# Shaping a minibinder against UPF0235 protein EON61_02940

The target is UPF0235 protein EON61_02940, from unclassified Alphaproteobacteria.

Target sequence: MTTPCWRLVPGGAELRVRAQPNASKDAIEGQGEDASGQTYLKVRVRAVPEKGKANAAIEKLLARALGLAGSAVAIEKGETQRIKTVRISADGSIGAAIQALLDARDDR

Starting binder sequence: HSSEEEREKIEKLMAKLREAIEELEKEGNKEGAEKLKEMLSFMAKQLYGRSPVIRPSLRSYLNFLKIYLEQYKGDKSFAAAIEKVLKEAEQ

All structures and changes in binding described here are computer predictions, with nothing measured at the bench.

## The binder's helices and the loop between them

What is the binding outcome of replacing three binder residues together, F42W, N63W and F64Y?

Result: A large predicted reduction. In the starting binder, F42 on helix 2 rests against target S93, A96 and A97. On helix 3, N63 meets target Q99, and F64 covers target W6, S93, G95 and A96. The candidate cannot be placed reliably on the target, so its contacts are unknown. Larger side chains may crowd this close fit, though no single replacement can be blamed. The starting binder remains the working design.

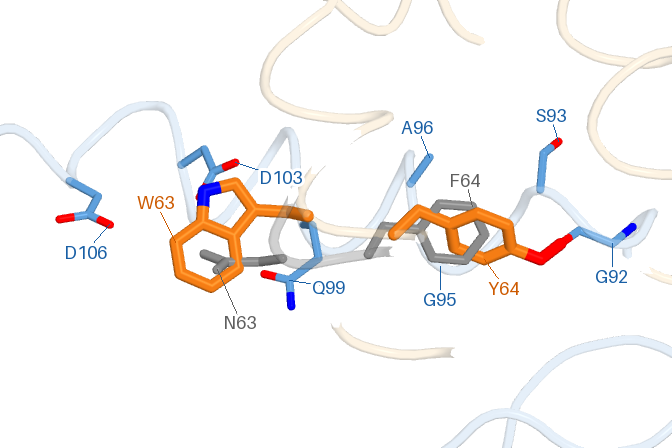
F64Y and N63W near target G95, A96 and Q99, with old side chains in gray, new ones in orange and target residues in blue. In every panel, a dashed line is a polar contact in that particular model; the discussion ignores those that don't recur across predictions.

With I54W, S60F and I67W, is binding to the target tightened or loosened?

Result: Greatly loosened, by the look of the prediction. Binder I54, in the loop, lies against target A97, A100 and L101. Binder S60 touches target A100 and hydrogen-bonds to target D103, while binder I67 meets target P4 and W6. No dependable complex emerges for the candidate. Added bulk could be responsible, as could phenylalanine's lack of a hydroxyl. None of these replacements is kept.

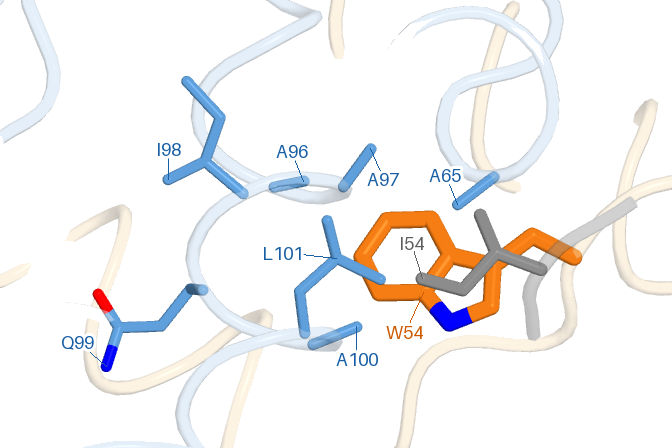
I54W, overlaid on the working design's pose, near target A65, A97, A100 and L101.

What effect do Y68W and Y72F have on the binder's affinity?

Result: Predicted affinity decreases sharply. Binder W68 touches target L8 as the tyrosine does, while position 72 loses its glancing contact with that leucine. Binder F64 also parts from target S93. The larger ring at 68 may shift helix 3, but the two replacements are not tested apart, and both are dropped.

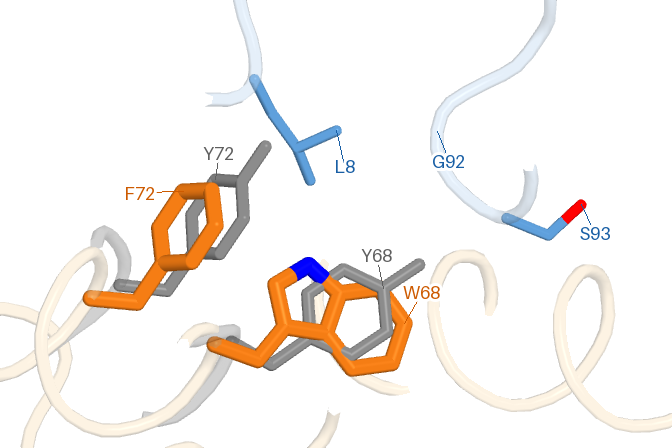
Y68W and Y72F beside target L8, G92 and S93.

What is the binding outcome of K66R?

Result: No meaningful shift is predicted. Neither lysine nor arginine at this helix 3 position keeps a consistent contact with the target, and both are positively charged, which probably explains the indifference. The working design stays as it is.

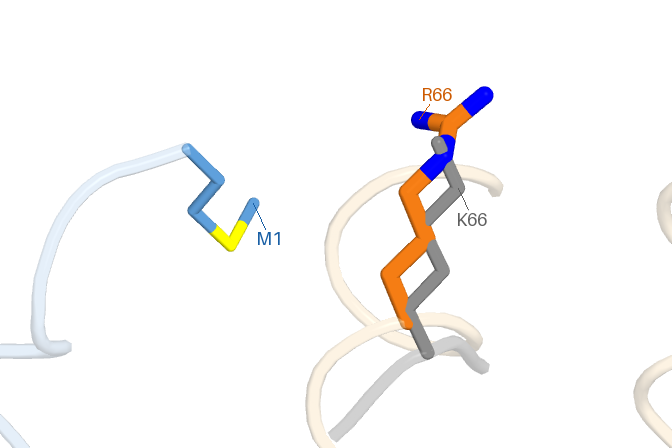
K66R, shown with target M1.

Do P56T, S60R and Y61F together tighten or loosen binding?

Result: They loosen it greatly, according to the prediction. In the working design, P56 and S60 sit against target A100, and Y61 against target A96. The candidate's position on the target is uncertain. Arginine could in principle pair with target D103, but it may be too long for a site that serine already reaches. Its role cannot be separated from the others, and all three are discarded.

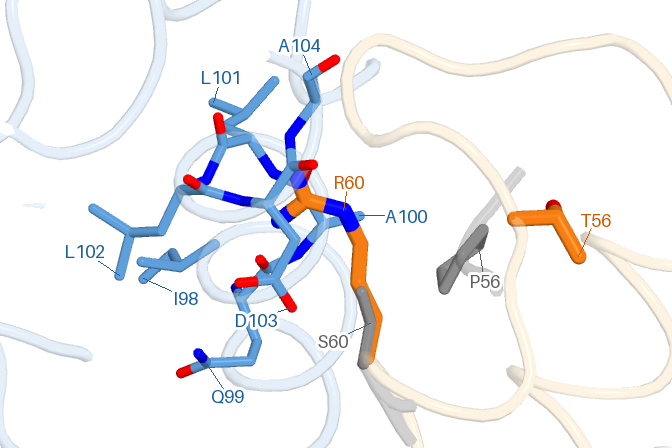
S60R and P56T, overlaid on the working design's pose, near target Q99, A100 and D103.

How does affinity respond to M39R, Y61F and I67V?

Result: Computed affinity decreases steeply. In the working design, M39 only grazes target S93, Y61 contacts target A96, and I67 contacts target P4 and W6. The candidate adds a charge, removes a hydroxyl and shortens a nonpolar side chain. Without a trustworthy model of its complex, the cause stays open. The working design is unchanged.

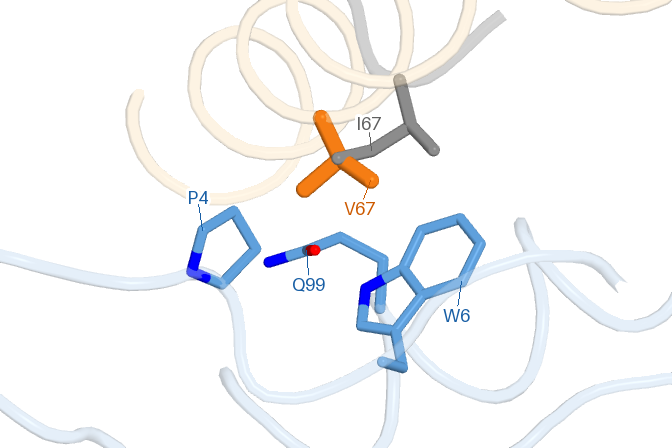
I67V near target P4, W6 and Q99.

What is the binding outcome of A44D, P56V and K66R?

Result: A predicted improvement. Where binder P56 touches only target A100, V56 reaches target A96 as well. Binder D44 and R66, like the residues they replace, make no lasting contact. Elsewhere, binder R59 gains a hydrogen bond to the backbone of target D106, and binder V53 leaves target G67. A branched nonpolar side chain covering two alanines is a plausible source of the gain, although P56V is not tested alone. All three replacements enter the working design.

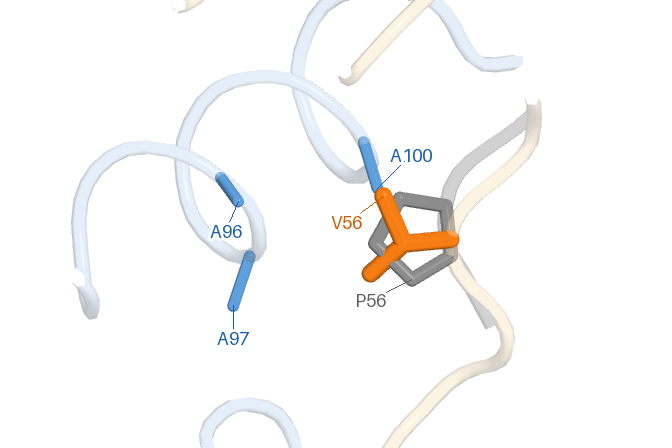
P56V beside target A96, A97 and A100.

## Helix 3 and the target's P4 and W6

With Y61M and I67G, is binding tightened or loosened?

Result: Much loosened, in the prediction. Binder M61 retains the tyrosine's contact with target A96, but G67 has no side chain to lay against target P4 and W6. Other contacts rearrange: binder V56 loses target A96 and binder I54 loses target L101, for example, while binder F64 picks up target Q99. This suggests a shift in how the binder sits. The candidate is set aside.

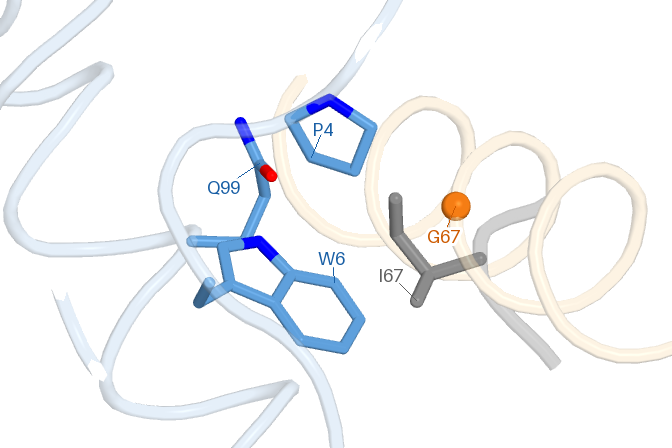
I67G, from the candidate that also carries Y61M, near target P4, W6 and Q99.

What effect does I67G alone have on affinity?

Result: Predicted affinity falls a long way. The contacts with target P4 and W6 vanish again, and binder E38, R59 and F64 each lose a contact too. Removing this isoleucine is therefore enough for a large loss. It probably supplies hydrophobic cover for the two target rings, and glycine may also destabilize the helix. The working design keeps I67.

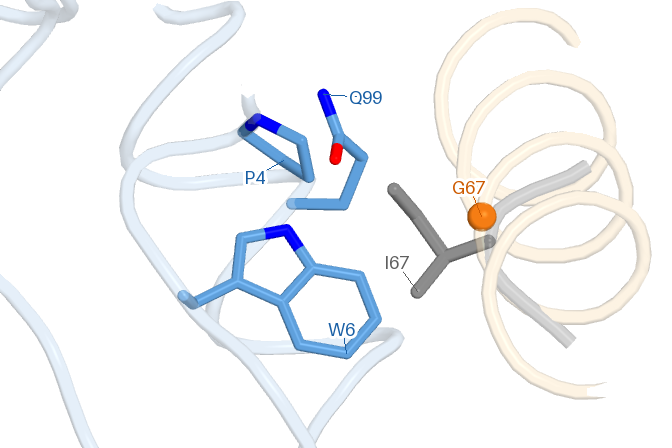
I67G on its own, near target P4, W6 and Q99.

## The loop near the target's A65

What is the binding outcome of I54P?

Result: A large computed reduction. In the current working design, I54 presses against target L101, whereas proline merely brushes target A65. Binder P52 gains a contact with target G67, and binder R59 loses its bond to target D106. Proline likely lacks the reach to meet the leucine, and its ring may bend the loop unfavorably. I54 stays.

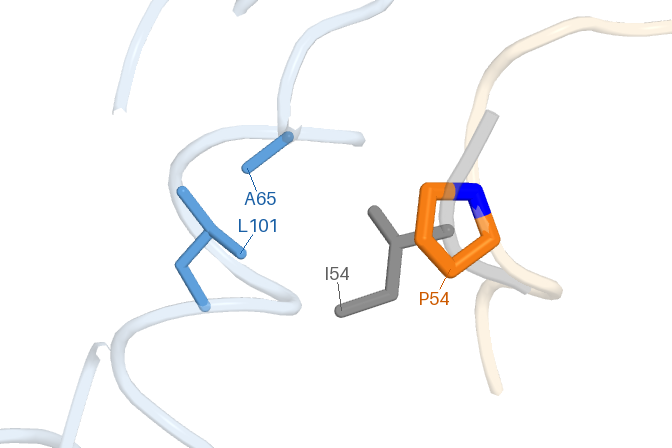
I54P with target A65 and L101.

With P52K and V53A, does binding tighten or loosen?

Result: It tightens, by the look of the model. Binder P52 has no stable contact, while K52 lightly touches target R64, A65 and G67. Binder A53 meets target L66, as the valine does. A new hydrogen bond joins the backbones of binder I54 and target A65, although the bond from binder R59 to target D106 is lost. Removing a proline and trimming its neighbor may let the loop settle closer, but neither can be credited alone. Both are carried forward.

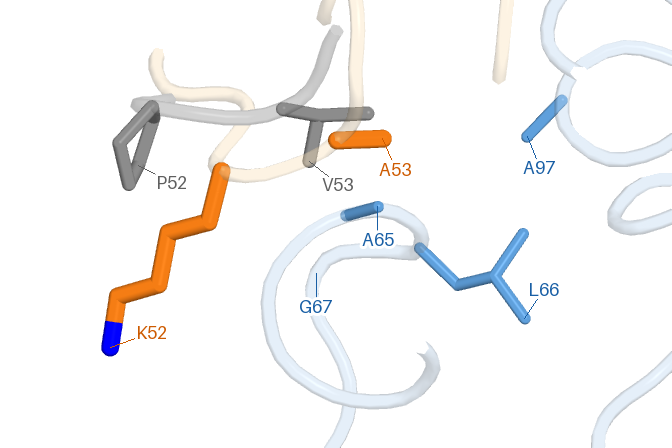
V53A and P52K near target A65, L66 and G67.

## Along the binder's helical face

How do E34K and I67V affect affinity?

Result: There is no discernible effect on predicted affinity. Binder position 34 makes no regular contact with either charge. Binder V67 keeps target W6 but loses target P4, and binder Y72 now rests on target L8. Compared with glycine, valine seems to preserve enough nonpolar surface. This hints that the earlier loss with M39R, Y61F and I67V owes more to the first two, though the surrounding sequence differs. The candidate is not adopted.

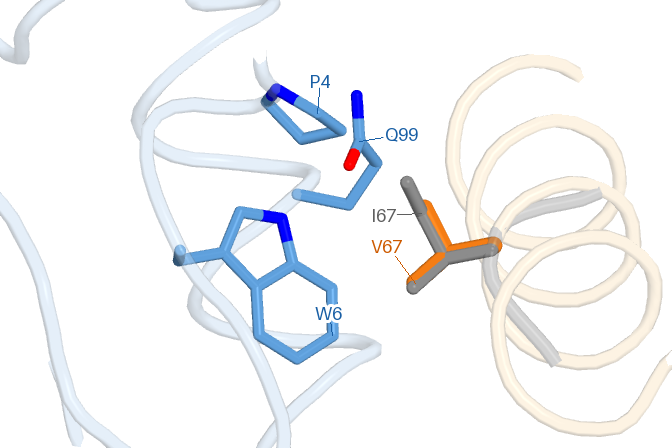
I67V, from the candidate that also carries E34K, near target P4, W6 and Q99.

What is the binding outcome of V56M and Q71A?

Result: A large predicted reduction. In the working design, V56 covers target A96 and A100, while Q71 touches target L8 and hydrogen-bonds to its backbone. The candidate finds no convincing position on the target. Alanine cannot make that side-chain bond, and methionine may be too long for the valine's site, so either could contribute. Neither is kept.

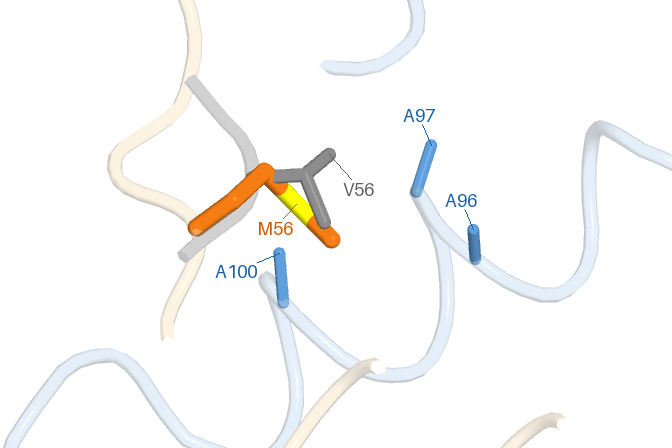
V56M near target A96, A97 and A100.

With E38D and S60V, is binding tightened or loosened?

Result: Loosened considerably, as modelled. Binder E38 lies against target D91 despite their shared negative charge, and aspartate shortens the side chain without removing that charge. Binder S60 touches target Q99 and A100 and hydrogen-bonds to target D103, a bond valine's side chain cannot offer. The candidate's arrangement is too uncertain to show which change matters, and the working design stands.

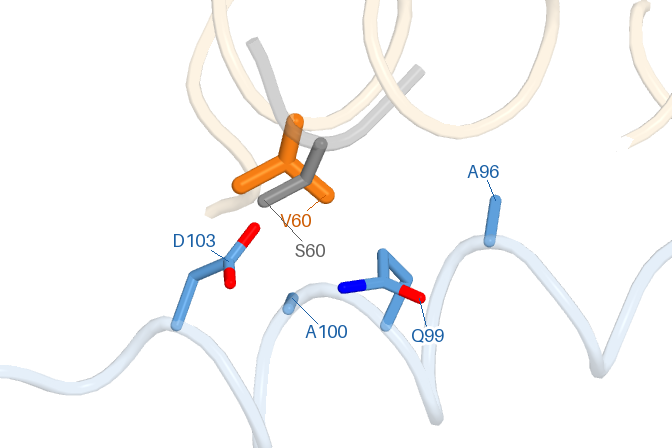
S60V near target Q99, A100 and D103.

What does F64M do to the binder's affinity?

Result: Expected affinity decreases greatly. Binder M64 still touches target S93, G95 and A96, but loses target W6. A new contact between binder Y72 and target L8 does not compensate. The phenylalanine ring probably matters because it can lie over small helical residues while also reaching the tryptophan on a nearby strand. F64 is retained.

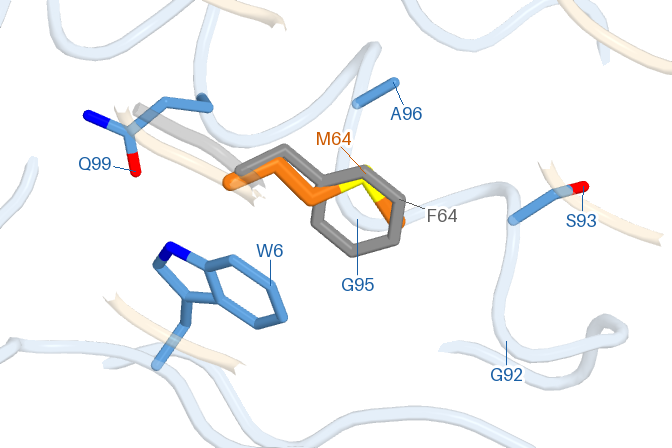
F64M among target W6, S93, G95 and A96.

What is the binding outcome of Y68L?

Result: A predicted improvement. Binder L68 contacts target L8, just as the tyrosine does. Meanwhile, binder E38 gains a hydrogen bond to the backbone of target G92, and binder Q71 gains a contact with target R7. A smaller hydrophobic side chain may let the helices sit more snugly, which would also fit the poor showing of the candidate containing Y68W. L68 joins the working design.

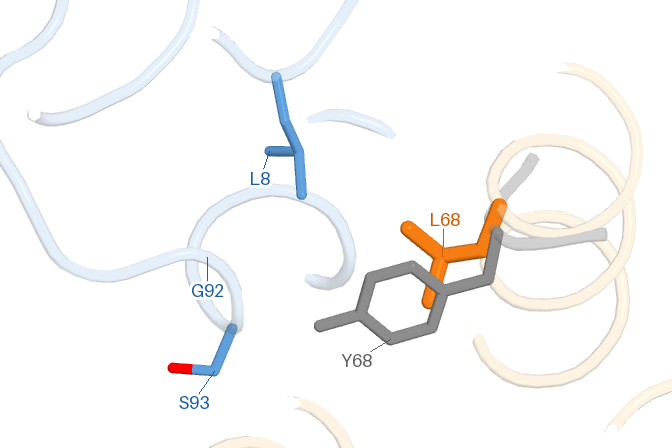
Y68L beside target L8, G92 and S93.

## The whole interface

The best design overall carries A44D, P52K, V53A, P56V, K66R and Y68L, and is predicted to bind far better than the starting binder, with a confidently modelled interface.

Final binder sequence: HSSEEEREKIEKLMAKLREAIEELEKEGNKEGAEKLKEMLSFMDKQLYGRSKAIRVSLRSYLNFLRILLEQYKGDKSFAAAIEKVLKEAEQ

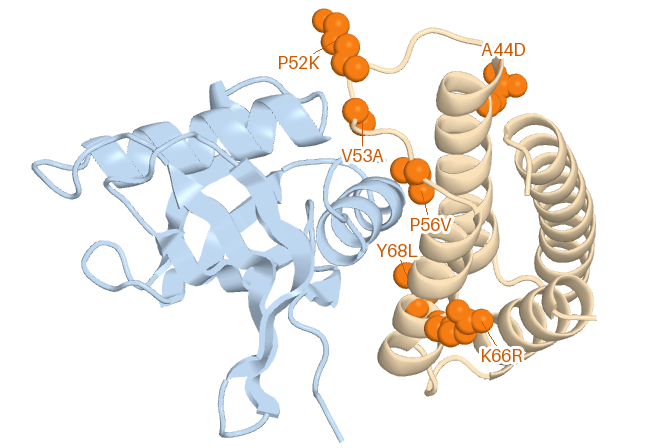
The final complex, with the target in pale blue, the binder in pale orange and side chains that differ from the start as orange spheres.

The predictions favor a closely fitted nonpolar face on binder helix 3. They prefer phenylalanine at 64, spanning target W6, G95 and A96, and a branched hydrophobic residue at 67 against target W6. Isoleucine there also reaches target P4, though valine appears tolerable. At binder position 68, leucine is preferred to tyrosine against target L8.

In the binder's loop, they favor isoleucine at 54, with its side chain on target A97, A100 and L101 and its backbone bonded to target A65. Binder K52, A53 and V56 belong to favored combinations, so their individual value is less certain.

Binder F42 and Y61 add cover around target A96. Hydrogen bonds link binder S60 and N63 to target D103, binder Q71 to the backbone of target L8, and binder E38 to the backbone of target G92. These aromatic and polar side chains look worth preserving, although each is changed only alongside others.

The predictions most clearly disfavor proline at binder position 54, methionine at 64 and glycine at 67, each of which gives up a hydrophobic contact. They also disfavor adding bulk at several interface positions at once, probably because this target surface, rich in alanine and glycine, already sits close to the binder.